# Tracing substitutions in a nanobody against a PqqD family protein

The target was a PqqD family protein from Halobacteriovorax, or possibly one domain of it: MESQLDNLYPVKKGKLAKDKDENFMLLNSEGKAYSTNSAILLIWELCSGESSVTQLCNELRANSKNNSVDLTEKVSEIIEKLNKAKLVEFKRLEH

The starting binder was a 119-residue nanobody: QVKLQESGGGLVQPGESLTLSCAVSVRIFELFTMGWYRQAPGKQREMVASIATDGLTAYLDSVKGRFTVSRDNTKNTVKLQMNSLKPEDTAIYYCNAENSTPDVTFDYWGQGTQVTVSS

Here is the predicted structure of the unmutated complex.
């Protein structure tokens, strides 16, 4: 699990949008809209393709007030849900 | 990466004013609750002022009426106007950005800027 996360580089896809009430939402390439929260948006924004899932988890853990034992699992679950929604794709390593 | 950079600190005399500024390097800046904290030597860090995503502000009792926090979501900045400064306001002032949900809280800190009010 950890070695796989070291090799997965998530790249945010889709668009950030606001509804008429100024709430953020994410639009994927198929035009589907997803409600979101501030933590999901932060994780999505940090998925630049330049950091592995492990590196993102380390950054978020270093900047969390609640050093949850399961922060890696929570972030990984969010990234996987974003991937299922076509809001994140994993960069194929060609090295 | 989320980075915070404070500026505007310095040495002033009692009764003078300073404006602290904090620049934040993230597109979703408006989703962060922004805060100013301070720490004097030998003391715990304490919240001085905060400004929520909806603009609601809160202040430490000892600075109410003297300090004003504001944010500019178009420039990704938060400012602290400090008027009527007193020697007890001497501290390192830190900018804080907090992203909270019921499940998790992430926060980011600047390196701090020194404010010294001569006695």

Residues are numbered sequentially along each chain, not by an antibody scheme. All structures and outcomes here were computed predictions, not laboratory measurements.

The site centred on a target helix bearing Ser38, Ala39, Leu41, Leu42 and Glu45. The nanobody's CDR1 loop touched this helix and reached the strand residues Lys18 and Phe24. Its CDR3 loop met the same helix, the helical residues Leu60 and Leu71, and a target loop containing Asn63, Ser64 and Lys65.

Each mutant was built on and compared with the parent sequence, meaning the best design at that point. All substitutions were in the binder.

## p.Glu98Asp

In CDR3, p.Glu98Asp was predicted to be severely damaging. Glu98 had formed a salt bridge with the target's Lys65. Aspartate keeps the charge but is one carbon shorter, so it may have lacked the reach, although the mutant could not be placed reliably enough to tell.

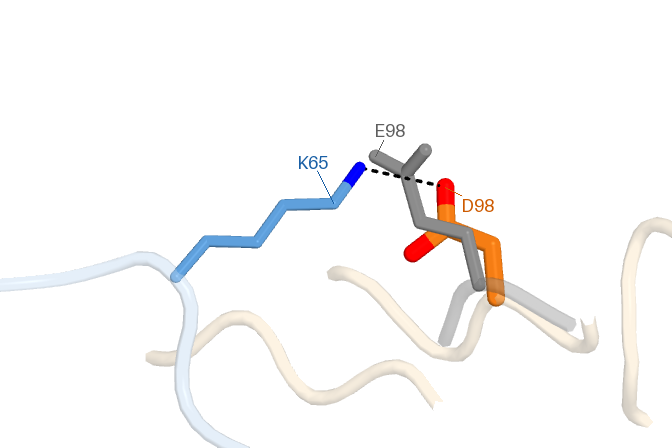
The p.Glu98Asp substitution beside target Lys65, with the old side chain in gray, the new one in orange and the target in blue. These views use one predicted model apiece and draw its polar contacts as dashes; the text goes by what most predictions agree on, which may be fewer bonds.

## p.Phe106Leu

Predicted affinity fell with p.Phe106Leu. The CDR3 phenylalanine had rested against target Leu42, Leu60, Ser64 and Leu71, whereas leucine reached only Leu60 and Ser64. The backbone of binder Ser100 also lost its hydrogen bond to target Ser38. The smaller side chain probably filled this largely hydrophobic patch less well.

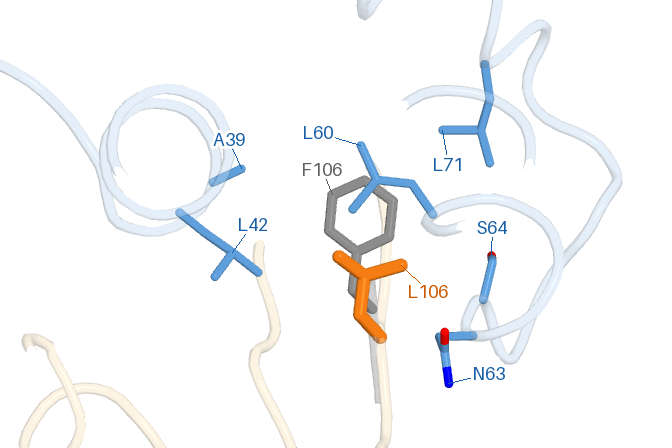
The p.Phe106Leu substitution among target Leu42, Leu60, Ser64 and Leu71.

## p.Asn99Trp

The CDR3 substitution p.Asn99Trp reduced predicted binding. Asn99 had hydrogen-bonded to both the backbone and side chain of target Ser38 while touching Leu42. Tryptophan gave up the side-chain bond and reached target Leu41, while binder Leu31 lost contact with Ser38 and Leu41. The bulky ring may have displaced its neighbour, at a cost that a new backbone hydrogen bond from binder Arg27 to target Glu45 did not repay.

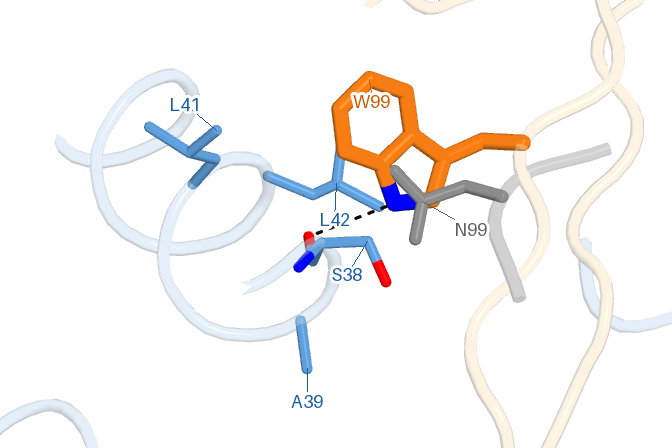
The p.Asn99Trp substitution with target Ser38, Ala39, Leu41 and Leu42.

## p.Leu31Gly and p.Asp107Pro

When p.Leu31Gly and p.Asp107Pro were combined, predicted affinity fell sharply, and no dependable model of the complex emerged. In the parent sequence, CDR1's Leu31 lay against target Phe24, Ser38 and Leu41, while CDR3's Asp107 shared a backbone hydrogen bond with target Asn63. Glycine removes a hydrophobic side chain, and proline constrains the backbone and lacks an amide hydrogen. Either or both could have been responsible.

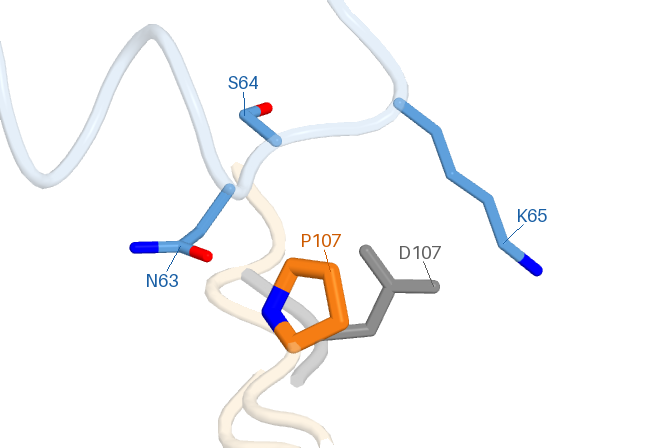
The p.Asp107Pro substitution beside target Asn63, Ser64 and Lys65.

## p.Glu98Trp

Predicted binding was greatly reduced by p.Glu98Trp, leaving the nanobody's placement uncertain. A large neutral ring cannot replace the salt bridge to target Lys65. Together with the aspartate result, this suggested that position 98 needed both the charge and the length of glutamate.

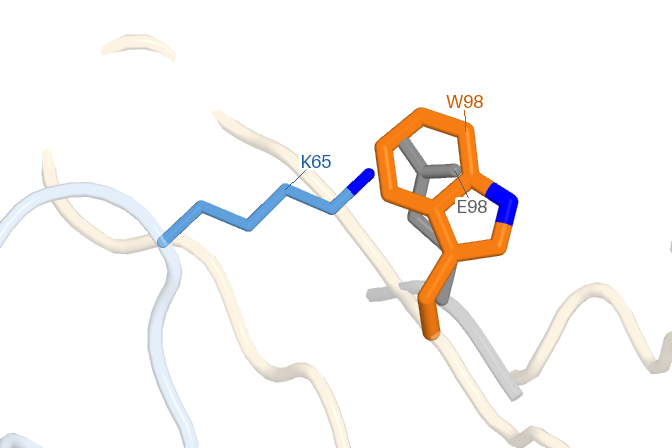
The p.Glu98Trp substitution near target Lys65.

## p.Phe106Leu and p.Asp107Ser

The pairing of p.Phe106Leu with p.Asp107Ser was predicted to be tolerated, but offered no gain and was not kept. Leu106 again missed target Leu42 and Leu71, and other binder residues lost contacts with target Ser38 and Leu41. Ser107 preserved the backbone bond to target Asn63 and the contact with Lys65. Since p.Phe106Leu alone had been damaging, serine may have compensated, though the contacts did not show how.

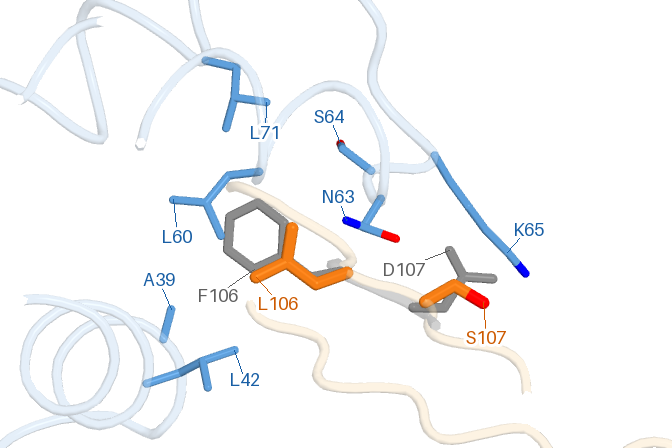
The p.Phe106Leu and p.Asp107Ser substitutions with target Leu42, Leu60, Asn63, Ser64, Lys65 and Leu71.

## p.Asp107Glu

Predicted affinity rose with p.Asp107Glu. Like aspartate, glutamate bonded to the backbone of target Asn63 and lay alongside Lys65, but it also formed a salt bridge with that lysine. The extra carbon probably brought the carboxylate within reach of the positive charge. This mutant became the parent sequence.

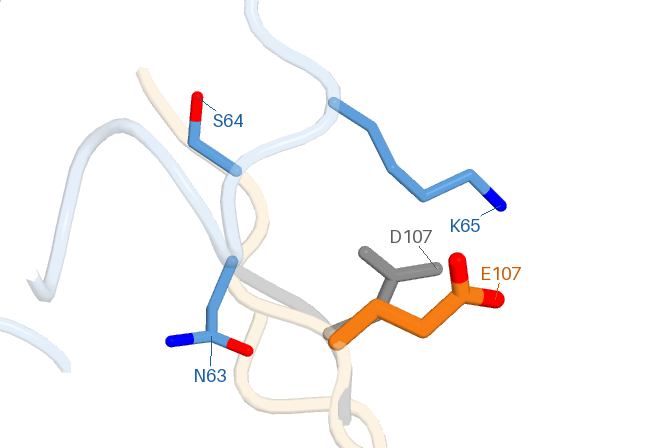
The p.Asp107Glu substitution beside target Asn63, Ser64 and Lys65.

## p.Phe106Trp

With p.Phe106Trp, predicted binding was essentially unchanged. Tryptophan retained target Leu42, Leu60 and Ser64, exchanged Leu71 for Ala39, and hydrogen-bonded to the backbone of Leu60. Meanwhile, binder Phe32 lost target Leu42, and binder Ser100 lost its bond to Ser38. The gains and losses may have cancelled, and Phe106 stayed.

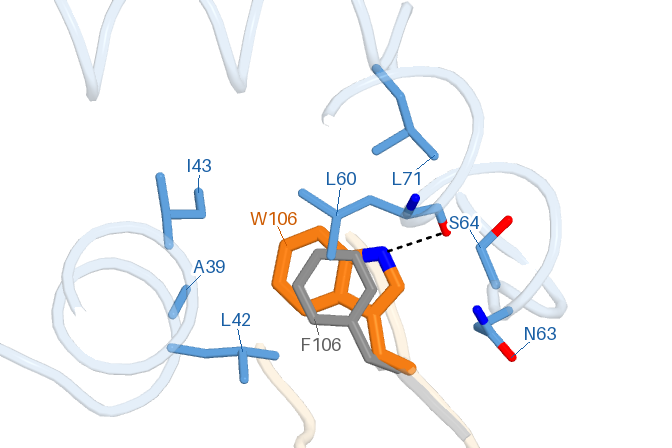
The p.Phe106Trp substitution among target Ala39, Leu42, Leu60, Ser64 and Leu71.

## p.Phe106Met

At the same position, p.Phe106Met was predicted to be damaging. Methionine touched the same target residues as phenylalanine, yet binder Phe32 lost target Leu42, and binder Asn99 lost its hydrogen bonds to Ser38. A flexible chain may reach the same neighbours as a rigid ring without supporting the surrounding interface as well.

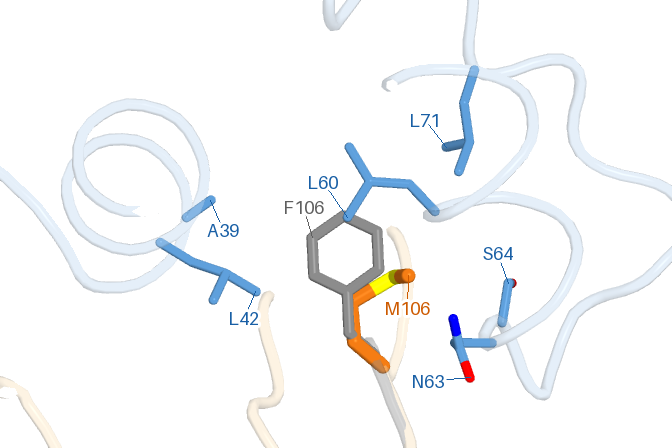
The p.Phe106Met substitution with target Leu42, Leu60, Ser64 and Leu71.

## p.Leu31Ile and p.Tyr108Trp

Together, p.Leu31Ile and p.Tyr108Trp left predicted affinity about level, and neither was carried forward. Ile31 kept target Leu41 but traded Phe24 and Ser38 for Leu42. In CDR3, Trp108 kept target Asn63 and added Leu42 and Leu60, while binder Arg27 gained contact with target Trp44. This extra packing may have been offset by polar losses: the salt bridge from binder Glu30 to target Lys18, and a hydrogen bond from binder Asn99 to Ser38.

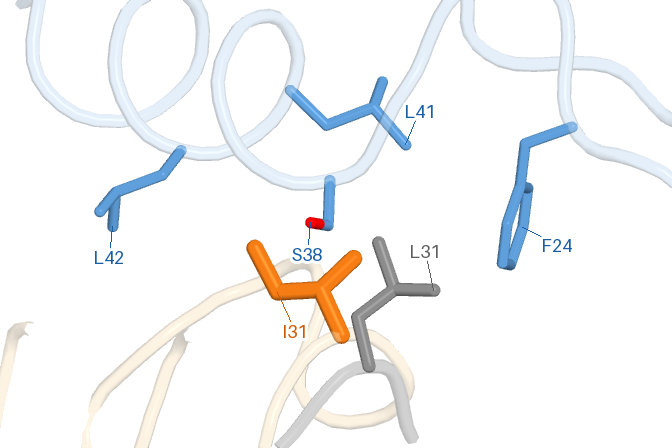
The p.Leu31Ile substitution with target Phe24, Ser38, Leu41 and Leu42.

## p.Phe106Leu alongside Glu107

In the parent sequence carrying Glu107, p.Phe106Leu made predicted affinity fall steeply. Leucine once more held target Leu60 and Ser64 but gave up Leu42 and Leu71. That fitted the idea of an underfilled patch, although the contacts did not explain why the penalty was larger this time.

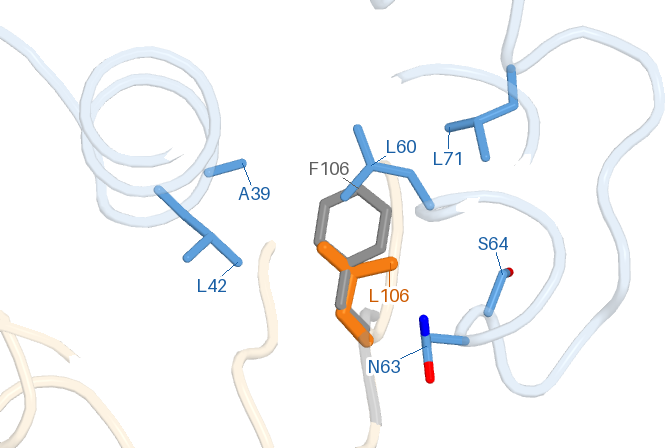
The p.Phe106Leu substitution amid target Leu42, Leu60, Ser64 and Leu71.

## p.Thr105Ile

In CDR3, p.Thr105Ile reduced predicted binding. Both residues lay against target Lys65 and shared a backbone hydrogen bond with it. Isoleucine is bulkier and lacks threonine's hydroxyl, but the unchanged contacts offered no explanation for the decline.

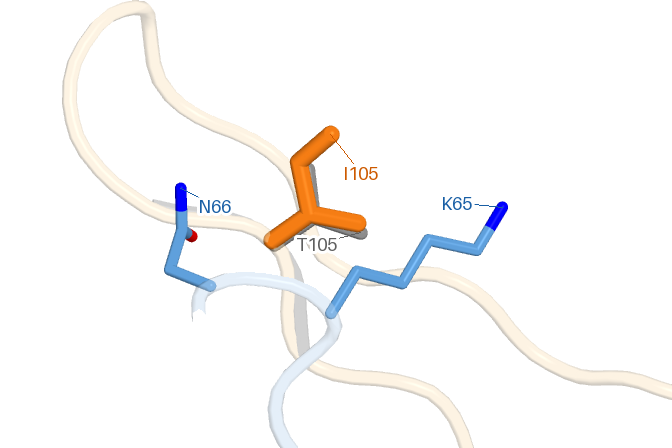
The p.Thr105Ile substitution beside target Lys65 and Asn66.

## p.Tyr108Leu

The p.Tyr108Leu substitution was predicted to be highly damaging. Tyrosine had leaned on target Asn63, whereas leucine only grazed Leu42. Binder Leu31 and Asn99 also lost contact with target Leu41 and Leu42, respectively. Because tryptophan had kept the Asn63 contact in a tolerated pair, a broad aromatic face seemed useful here.

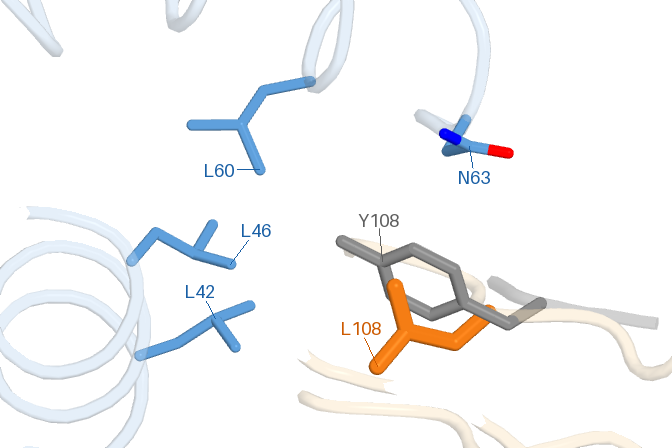
The p.Tyr108Leu substitution with target Leu42, Leu46, Leu60 and Asn63.

## p.Val104Phe

The CDR3 substitution p.Val104Phe was predicted to be advantageous. Valine had merely brushed target Ala39, Asn66 and Leu71, but phenylalanine settled against Ala39, Lys74, Val75 and Ile78. Covering this mostly nonpolar helical surface apparently outweighed the loss of binder Ser100's bond to target Ser38 and binder Phe106's contact with Leu71. Phe104 joined Glu107 in the parent sequence.

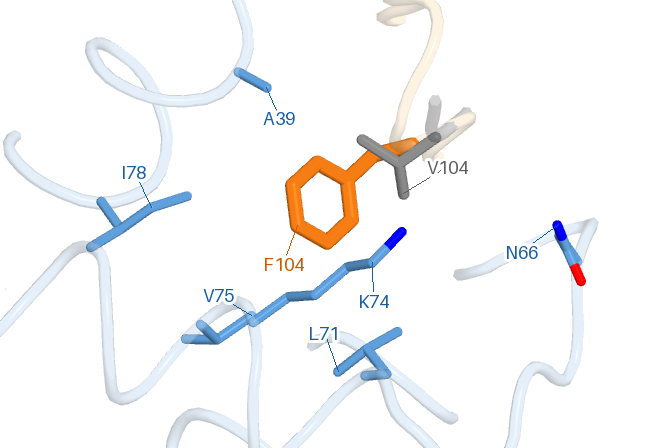
The p.Val104Phe substitution among target Ala39, Asn66, Leu71, Lys74, Val75 and Ile78.

## p.Ser100Arg

Predicted binding was much the same after p.Ser100Arg. Both serine and arginine made only glancing contact with target Ser38, so this CDR3 side chain probably contributed little to the interface. Ser100 was retained.

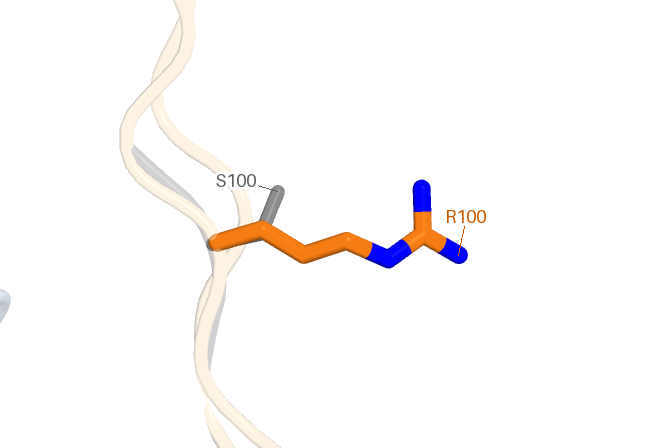
A close-up of p.Ser100Arg, with no target residue near enough to be drawn.

## p.Phe106Leu alongside Phe104 and Glu107

With Phe104 also in place, p.Phe106Leu greatly reduced predicted binding. Position 106 lost target Leu42, as did binder Asn99, which also lost its bond to the Ser38 backbone. Binder Phe104 no longer reached target Val75, although binder Asp103 gained contact with Lys74. The ring at 104 evidently could not stand in for the one at 106.

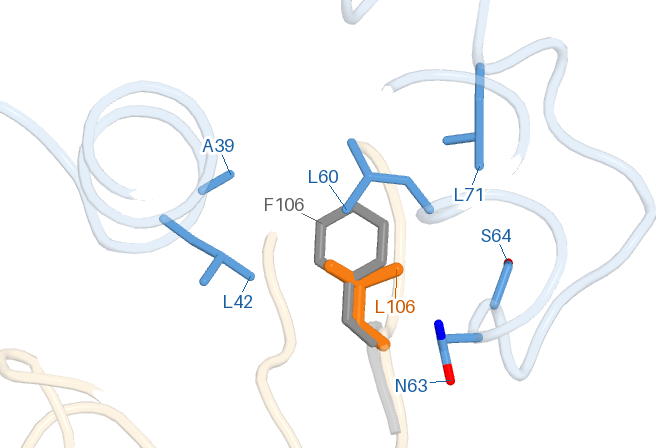
The p.Phe106Leu substitution near target Ala39, Leu42, Leu60 and Ser64.

## p.Asn99Leu and p.Thr105Val

Combining p.Asn99Leu with p.Thr105Val improved predicted binding. Leu99 gave up the hydrogen bonds to target Ser38 but stayed against Ser38 and Leu42 and added Ala39. Val105 kept its backbone bond and contact with target Lys65 and added Asn66, while binder Leu31 lost target Leu41.

These moderately sized nonpolar residues may have fitted better than the larger tryptophan and isoleucine tried earlier. Neither substitution was tested alone, so the gain belonged to the pair, and both were kept.

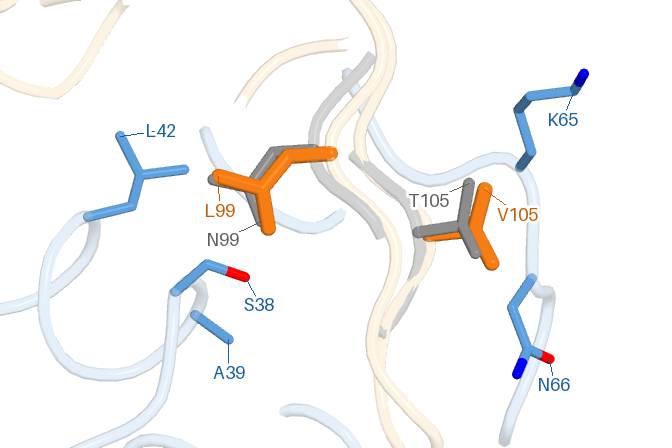
The p.Asn99Leu and p.Thr105Val substitutions with target Ser38, Ala39, Leu42, Lys65 and Asn66.

## The final design: p.Asn99Leu, p.Val104Phe, p.Thr105Val and p.Asp107Glu

The best design carried these four CDR3 substitutions. Its predicted binding was greatly improved over the start, and its interface was modelled with confidence.

Its sequence was: QVKLQESGGGLVQPGESLTLSCAVSVRIFELFTMGWYRQAPGKQREMVASIATDGLTAYLDSVKGRFTVSRDNTKNTVKLQMNSLKPEDTAIYYCNAELSTPDFVFEYWGQGTQVTVSS

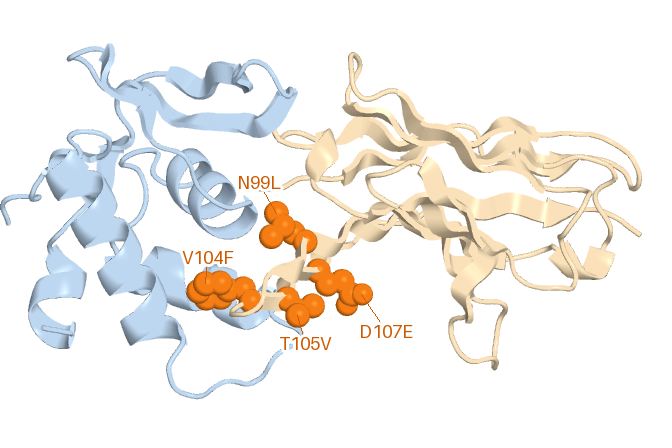
The whole final complex, with the target in pale blue, the binder in pale orange and the substituted side chains as orange spheres.

## What this target wants from a binder

The predictions favored aromatic side chains against the target's hydrophobic helices. Binder Phe104 covered target Ala39, Leu71, Lys74, Val75 and Ile78 in the final model, while binder Phe106 covered Leu42, Leu60 and the loop residue Ser64. Tryptophan was tolerated at 106, and an aromatic residue also seemed preferred at 108, against target Asn63.

Around target Lys65, they favored glutamates at binder positions 98 and 107, apparently for reach as well as charge, with backbone hydrogen bonds from 105 and 107 holding the target loop. Binder Leu99 and Val105 were favored as a pair. CDR1 stayed as it began, with Ile28, Leu31 and Phe32 supplying hydrophobic contact, and Arg27 and Glu30 forming salt bridges with target Glu45 and Lys18.

The predictions argued against aspartate or tryptophan at 98, tryptophan at 99, isoleucine at 105, leucine at 108, and glycine at 31 combined with proline at 107. They also disfavored giving up the ring at 106, where methionine was damaging and leucine was tolerated only alongside Ser107.